# Designing a minibinder against a DUF4277 protein

The target is a DUF4277 domain-containing protein from Actinomycetota.

Target sequence: MVKTRVMYGPPSVEKALGSLPMIADFCGRLGIAGVVDGLWPIREVARVSHGQVVEALIANRLTSPASVVRLENWARCWAVPEVLGIEPDALNDYRVGRLLLVLIRWSRVIRRS

Starting binder sequence: MRKEELKERLKEFLRFVKENGENSRLARFIKRLTEFVERMDDSDNDEDEEKLRALEVFLDMILPD

Computed backbone of the complex, before any changes:
């Protein structure tokens, strides 16, 4: 779908949509966020749960597989707030790092088996 | 080929979870994923392929190499 751009005021921002709605619907139907949040509940006040960050990472990997762009920047360029209900600044490097530490500890548990 | 690999990974994960607790919420979730992948064996559409990719990404996060 191609749009002819007309600029009357501030520059318009077009956000990528692609497979985001399908990916979000699928993850929601499976209950991925709920399973992740049951395994690793947030102990402090947080704008987004670990499960929400996992779903954002899944979507990021599927929509931008070759990109090394930070998750927050990806969420600004794609319709993430509209589809996933996650504001881009909630996916900052610190928040993503907190999830990655959880996953690293988890991988050590699995490898011991 | 991809479906068979995902099935094998899910079987290994289920075995691990059973050894640590049989009726966990995680074990039920893994069983649902396994059934979902098995139902897709007869499917050949682009939407199902995208769903398989999403499952693969999720499993790569949860299950180390």
């Amino acid at each position: 779908m191609v749009k002819t751009r007309v600029m009357y005021g501030p520059p318009s921002v077009e956000k990528a949509l692609g497979s985001l709605p399908m990916i979000a619907d699928f993850c929601g139907r499976l209950g991925i966020a709920g399973v992740v949040d049951g395994l690793w509940p947030i102990r402090e006040v947080a704008r987004v749960s670990h499960g929400q960050v996992v779903e954002a990472l899944i979507a990021n990997r599927l929509t931008s597989p070759a990109s090394v762009v930070r998750l927050e920047n990806w969420a600004r360029c794609w319709a993430v707030p509209e589809v996933l209900g996650i504001e881009p600044d909630a996916l900052n490097d610190y928040r993503v790092g907190r999830l990655l530490l959880v996953l690293i500890r988890w991988s050590r548990v699995i490898r011991r088996s | 080929m991809r479906k068979e690999e995902l099935k094998e990974r899910l079987k290994e994960f289920l075995r691990f979870v059973k050894e640590n607790g049989e009726n966990s919420r995680l074990a039920r979730f893994i069983k649902r994923l396994t059934e979902f992948v098995e139902r897709m064996d007869d499917s050949d559409n682009d939407e199902d392929e995208e769903k398989l990719r999403a499952l693969e990404v999720f499993l790569d996060m949860i299950l180390p190499d």

Every structure and outcome described here is computed, and none comes from a measurement.

## Binder helix 3 at target F26, and the surrounding contacts

In trial 1, L55D brings a large predicted loss against the parent sequence (the best design so far, here the starting one). Binder L55, in helix 3, lies against target F26, and the aspartate variant cannot be placed reliably on the target. Burying a negative charge beside an aromatic ring is probably costly.

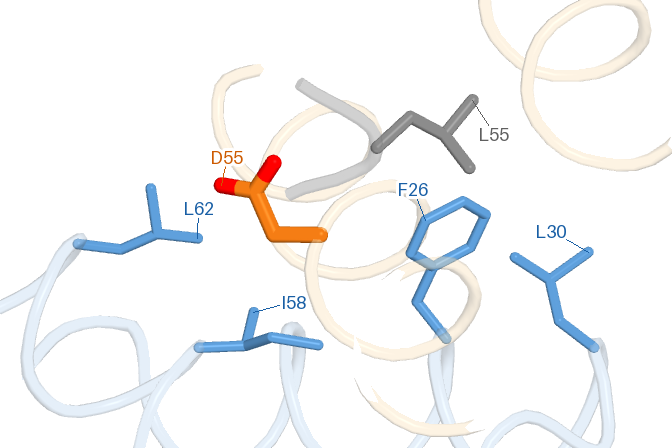
L55D laid onto the earlier design's pose, with the old side chain gray, the new one orange, and target F26, L30, I58 and L62 blue. Here and below, any dashes link polar atoms that lie close in one sampled model; the text follows the consensus of the predictions, so the two can differ.

Trial 2, K51V, is computed to be unfavorable. Binder K51 in helix 3 rests on target M22 and F26, while the variant has no dependable binding mode. Lysine's long hydrocarbon stem may cover surface that valine cannot reach.

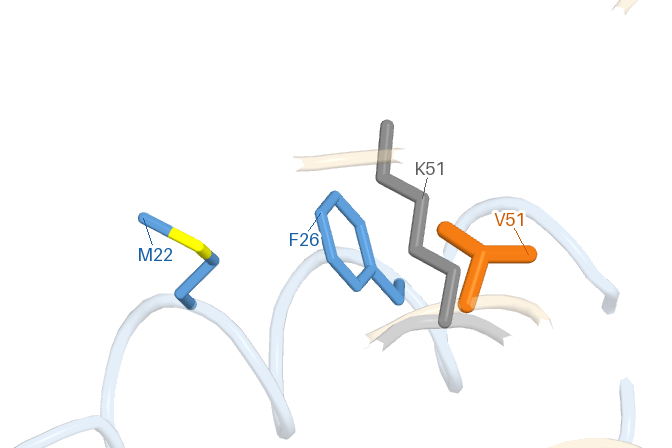
K51V beside target M22 and F26.

With F16E+K51A in trial 3, predicted binding is greatly reduced. Binder F16 in helix 1 meets target W106, I110 and S113 in the parent sequence, but the variant's placement is uncertain. Either the charge on this largely nonpolar patch or the shortening of binder K51 could be responsible.

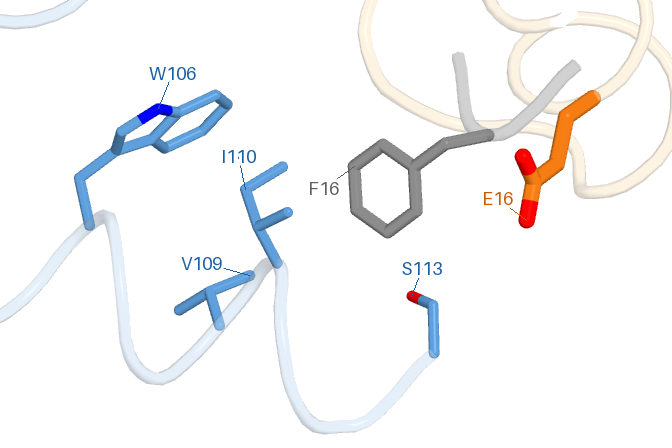
F16E laid onto the earlier design's pose, near target W106, V109, I110 and S113.

Trial 4, L55Y+P64Y, is predicted to be very damaging. The substitutions replace the leucine at target F26 and a loop proline at target S107, and no well-defined complex emerges. Tyrosine may crowd the first site, or the loop may miss proline's rigidity.

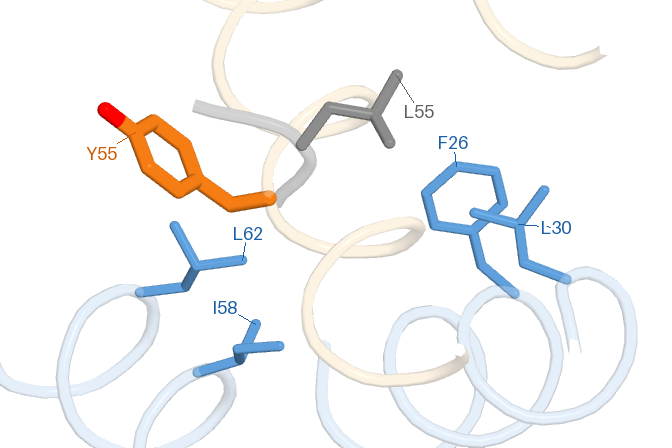
L55Y laid onto the earlier design's pose, near target F26, L30, I58 and L62.

L26W+P64S gives a predicted loss in trial 5. Binder L26 in helix 2 originally touches target L39, and the variant does not dock convincingly. Tryptophan may be too bulky there, though its effect cannot be separated from removing the proline at target S107.

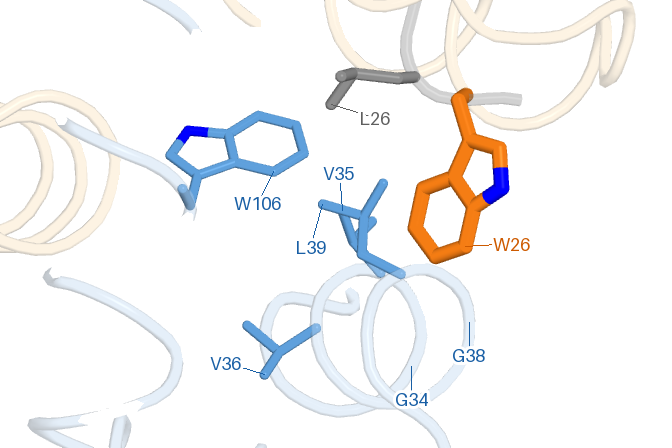
L26W among target V35, G38, L39 and W106.

In trial 6, M61V+I62K is computed to be strongly unfavorable. At the end of helix 3, binder M61 contacts target V54, L57 and I58, while binder I62 meets target W40 and W106, with a hydrogen bond from its backbone to the latter. The variant's position is unresolved. A shorter side chain and a new charge both plausibly suit this hydrophobic surface poorly.

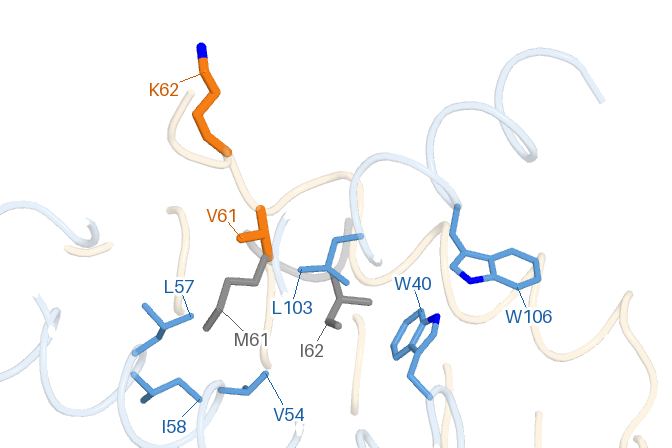
M61V+I62K with target W40, V54, L57, I58 and W106.

Trial 7, L55I, brings a large predicted gain, and the variant becomes the parent sequence. Isoleucine lies against target F26 just as leucine does, so the contacts do not explain the difference. Branching closer to the backbone may simply fit the space better.

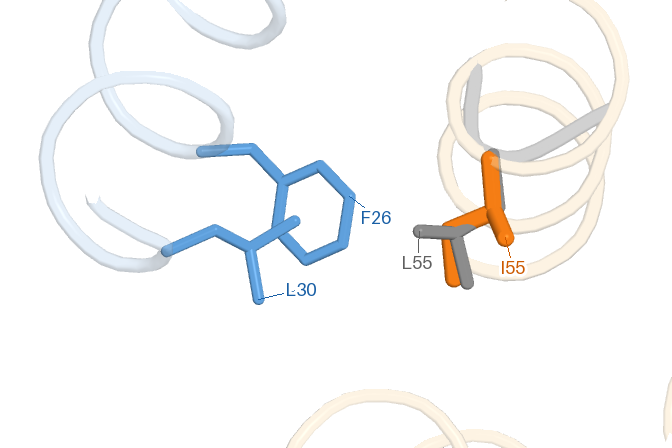
L55I beside target F26 and L30.

## The hydrophobic center and its rim

Predicted binding is sharply reduced by F58V in trial 8. The ring of binder F58, in helix 3, spans target I32, V54 and I58, and the valine variant finds no reliable placement. The smaller side chain probably leaves a cavity, suggesting that size matters here as well as hydrophobicity.

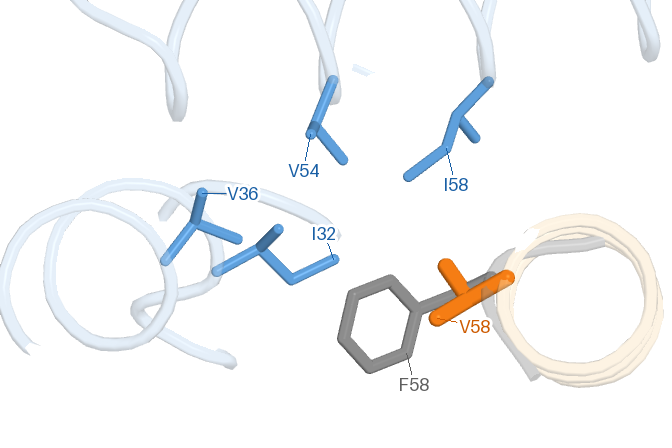
F58V among target I32, V36, V54 and I58.

Trial 9, R25Y, is predicted to be tolerated. Binder R25 in helix 2 only grazes target G34, whereas tyrosine settles against target V35. The added nonpolar contact brings no clear predicted benefit, and the parent sequence keeps its arginine.

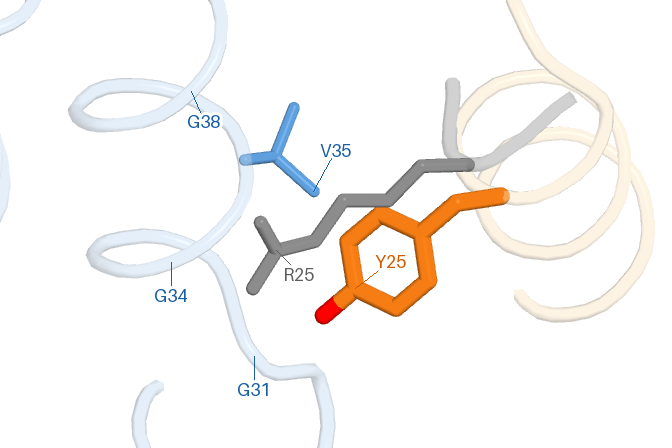
R25Y near target G31, G34, V35 and G38.

Trial 10 combines F36M+R53I, for a predicted loss. In helix 2, methionine keeps phenylalanine's contact with target F26 and adds target L30, while in helix 3 isoleucine meets target L62 as arginine does. Elsewhere, binder N20 loses its hydrogen bond to target S113 and binder K51 leaves target M22. This hints at a shift in seating, which either substitution could cause.

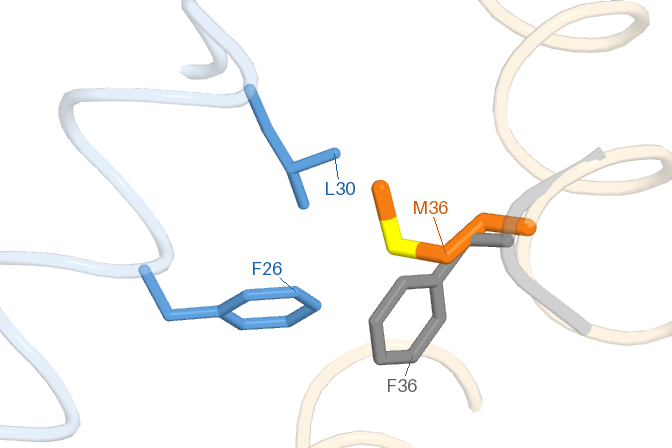
F36M beside target F26 and L30.

K51W, in trial 11, is predicted to be severely damaging. Tryptophan stays on target F26 but exchanges target M22 for R29 and L30. Binder L26 gains target W106, yet binder F36 comes off target F26 and binder M61 comes off target V54. The large ring seems to make its contacts at the expense of existing packing.

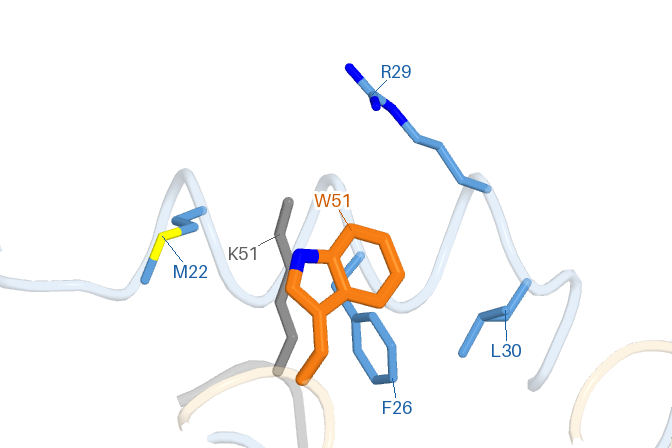
K51W with target M22, F26, R29 and L30.

In trial 12, E50A+K51A reduces predicted binding. Binder position 50 in helix 3 still touches target M22 but gives up its hydrogen bond to target S19, and position 51 retains only target F26. Binder V57 gains target L62, while binder N20 and I62 lose target S113 and W40, respectively. The longer side chains may help seat this edge, though neither is tested alone here.

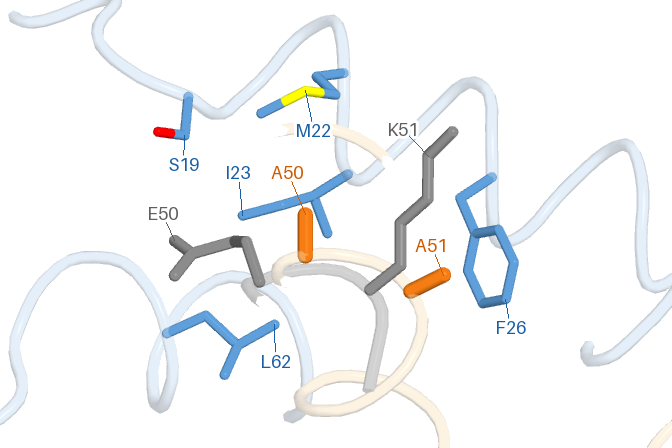
E50A+K51A near target S19, M22, I23 and F26.

Trial 13, A54V+D65N, is predicted to be advantageous, and both substitutions join L55I in the parent sequence. Binder A54 in helix 3 reaches only target F26, whereas valine also reaches target I23 and L62. At the binder's C terminus, D65 makes a backbone hydrogen bond to target R111, which asparagine merely brushes.

Binder V57 also gains target L62, while binder E47 and K51 leave target M22 and binder M61 leaves target V54. Better filling of a hydrophobic hollow by valine is a plausible explanation, but the predicted gain belongs to the pair.

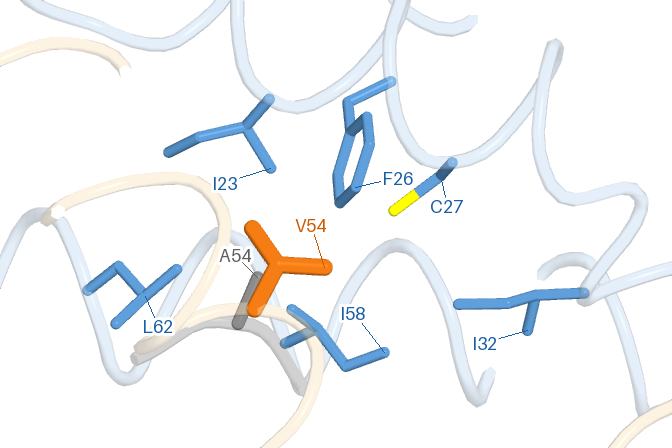
A54V among target I23, F26, I58 and L62.

## Binder helix 2 at target L39, and helix 3 at target R61

R25Y+L26I is computed to be unfavorable in trial 14. In the current parent sequence, binder R25 hydrogen-bonds to the backbone of target G34, a bond that tyrosine trades for contact with target V35. Isoleucine at binder position 26 keeps target L39 but loses target W106. New contacts from binder F36 to target L30 and binder F58 to target V36 apparently do not compensate. Trial 9 points suspicion toward L26I, although it tests R25Y on an earlier parent sequence.

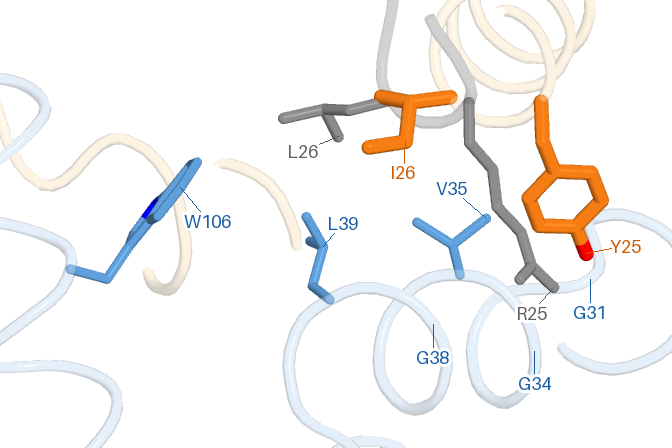
R25Y+L26I with target G34, V35, L39 and W106.

Trial 15, V57L, leaves predicted binding essentially unchanged and is not carried forward. Both side chains contact target I58, R61 and L62. Nearby, binder M61 gains target V54 and L103, binder F58 loses target V54 and I58, and binder V54 switches from target I23 to I58. The extra carbon appears to redistribute packing without improving it.

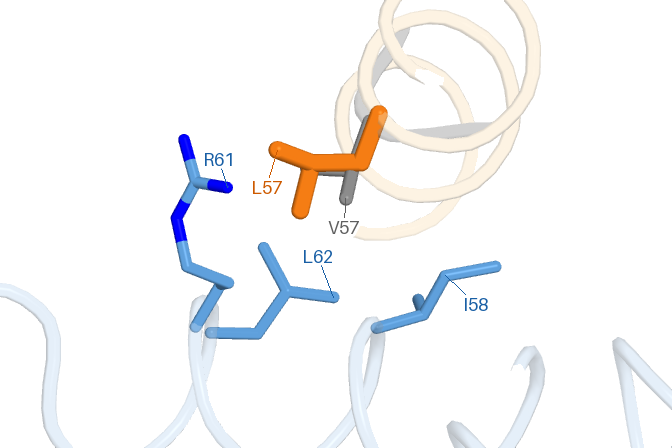
V57L beside target I58, R61 and L62.

In trial 16, M61W is predicted to be tolerated, and the parent sequence stays as it is. Tryptophan keeps target L57 and exchanges target I58 for R61 and L100. Binder D60 forms a salt bridge with target R61, while binder F58 loses target V54. This end of helix 3 seems to have room for a large ring, with gains and losses roughly balancing.

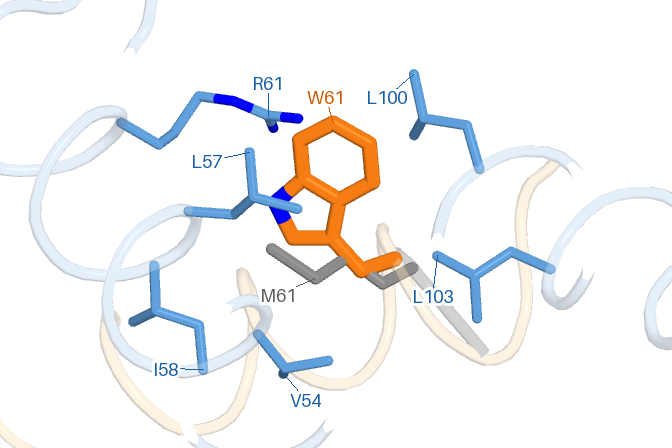
M61W among target L57, I58, R61 and L100.

A predicted loss follows L26I+R53Q in trial 17. Glutamine preserves arginine's contact with target L62, while isoleucine again holds target L39 and loses target W106. Binder F16 gains target W106 and V109, and binder F36 gains target L30. Together with trial 14, this suggests that leucine's shape matters at binder position 26, although L26I is never tested alone.

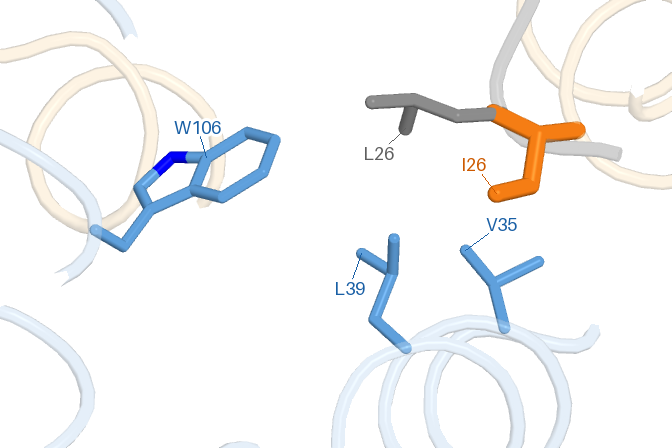
L26I near target V35, L39 and W106.

## The edges at target S107 and M22

Trial 18, L63M+P64R, is computed to be about neutral and is not retained. In the binder's terminal loop, L63 rests on target I110 and P64 on target S107. Methionine makes no lasting contact, and arginine only skims target S107 and R111. Contact with target V54 passes from binder F58 to M61. The loop's packing therefore seems to contribute little in this parent sequence.

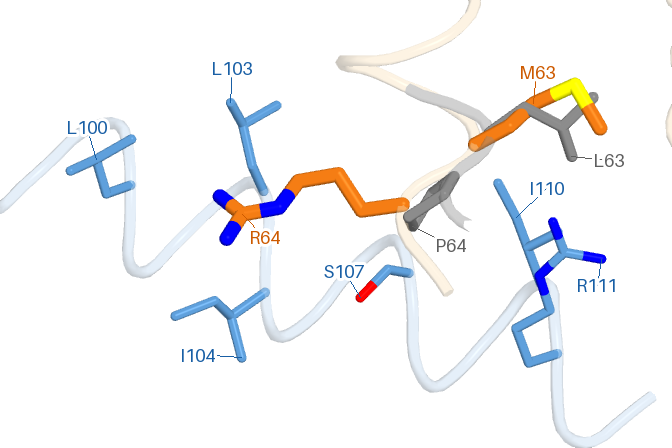
L63M+P64R near target S107, I110 and R111.

With E50F in trial 19, predicted binding is about the same, so the parent sequence keeps glutamate. Phenylalanine maintains glutamate's contact with target M22 and adds target I23. However, binder V54 loses target I23 and binder F29 loses target I32, so the ring may mostly take over surface that is already covered.

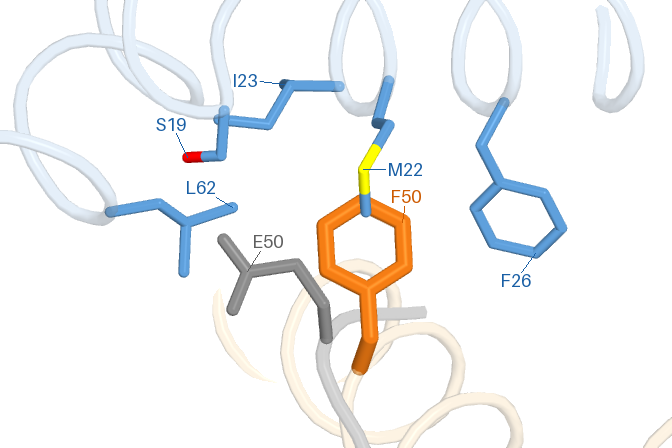
E50F beside target S19, M22 and I23.

## The whole interface

The best design overall is A54V+L55I+D65N, from trial 13. It shows a large predicted gain over the starting binder, and its interface is modelled with confidence.

Final binder sequence: MRKEELKERLKEFLRFVKENGENSRLARFIKRLTEFVERMDDSDNDEDEEKLRVIEVFLDMILPN

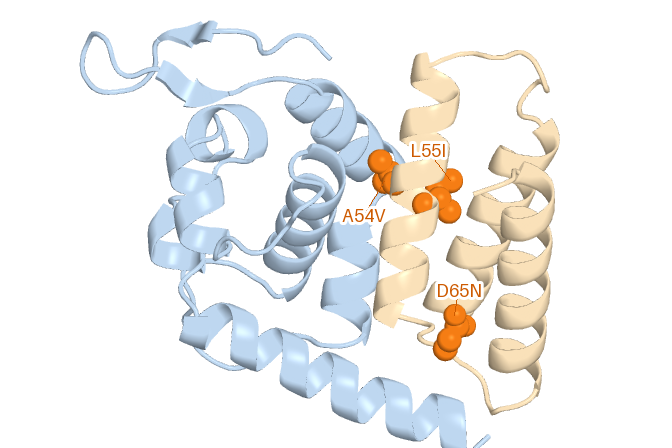
The whole final complex, with the target pale blue, the binder pale orange, and the side chains changed by A54V+L55I+D65N as orange spheres.

The predictions favor a closely fitted hydrophobic face on binder helix 3. Isoleucine at position 55, against target F26, is the only substitution to give a predicted gain on its own. Valine at 54, favored together with D65N, bridges target I23, F26 and L62, and position 58 prefers the large phenylalanine to valine. Binder position 57 accepts valine or leucine, and 61 accepts methionine or tryptophan.

Around this center, the predictions favor keeping binder K51, whose long, slender side chain outperforms both valine and tryptophan. Paired substitutions give weaker support for binder L26 at target L39 and W106, binder I62 at target W40 and W106, and binder F16 and F36 at target I110 and F26, respectively.

The modelled outcomes argue against putting charge into the hydrophobic face, most clearly at binder position 55 and possibly at 16 and 62, and against shrinking 58 or crowding 51. Aromatic rings at binder rim positions 25 and 50 add contacts without a predicted gain, so the fit around target F26 appears to matter more than extra contact at the edges.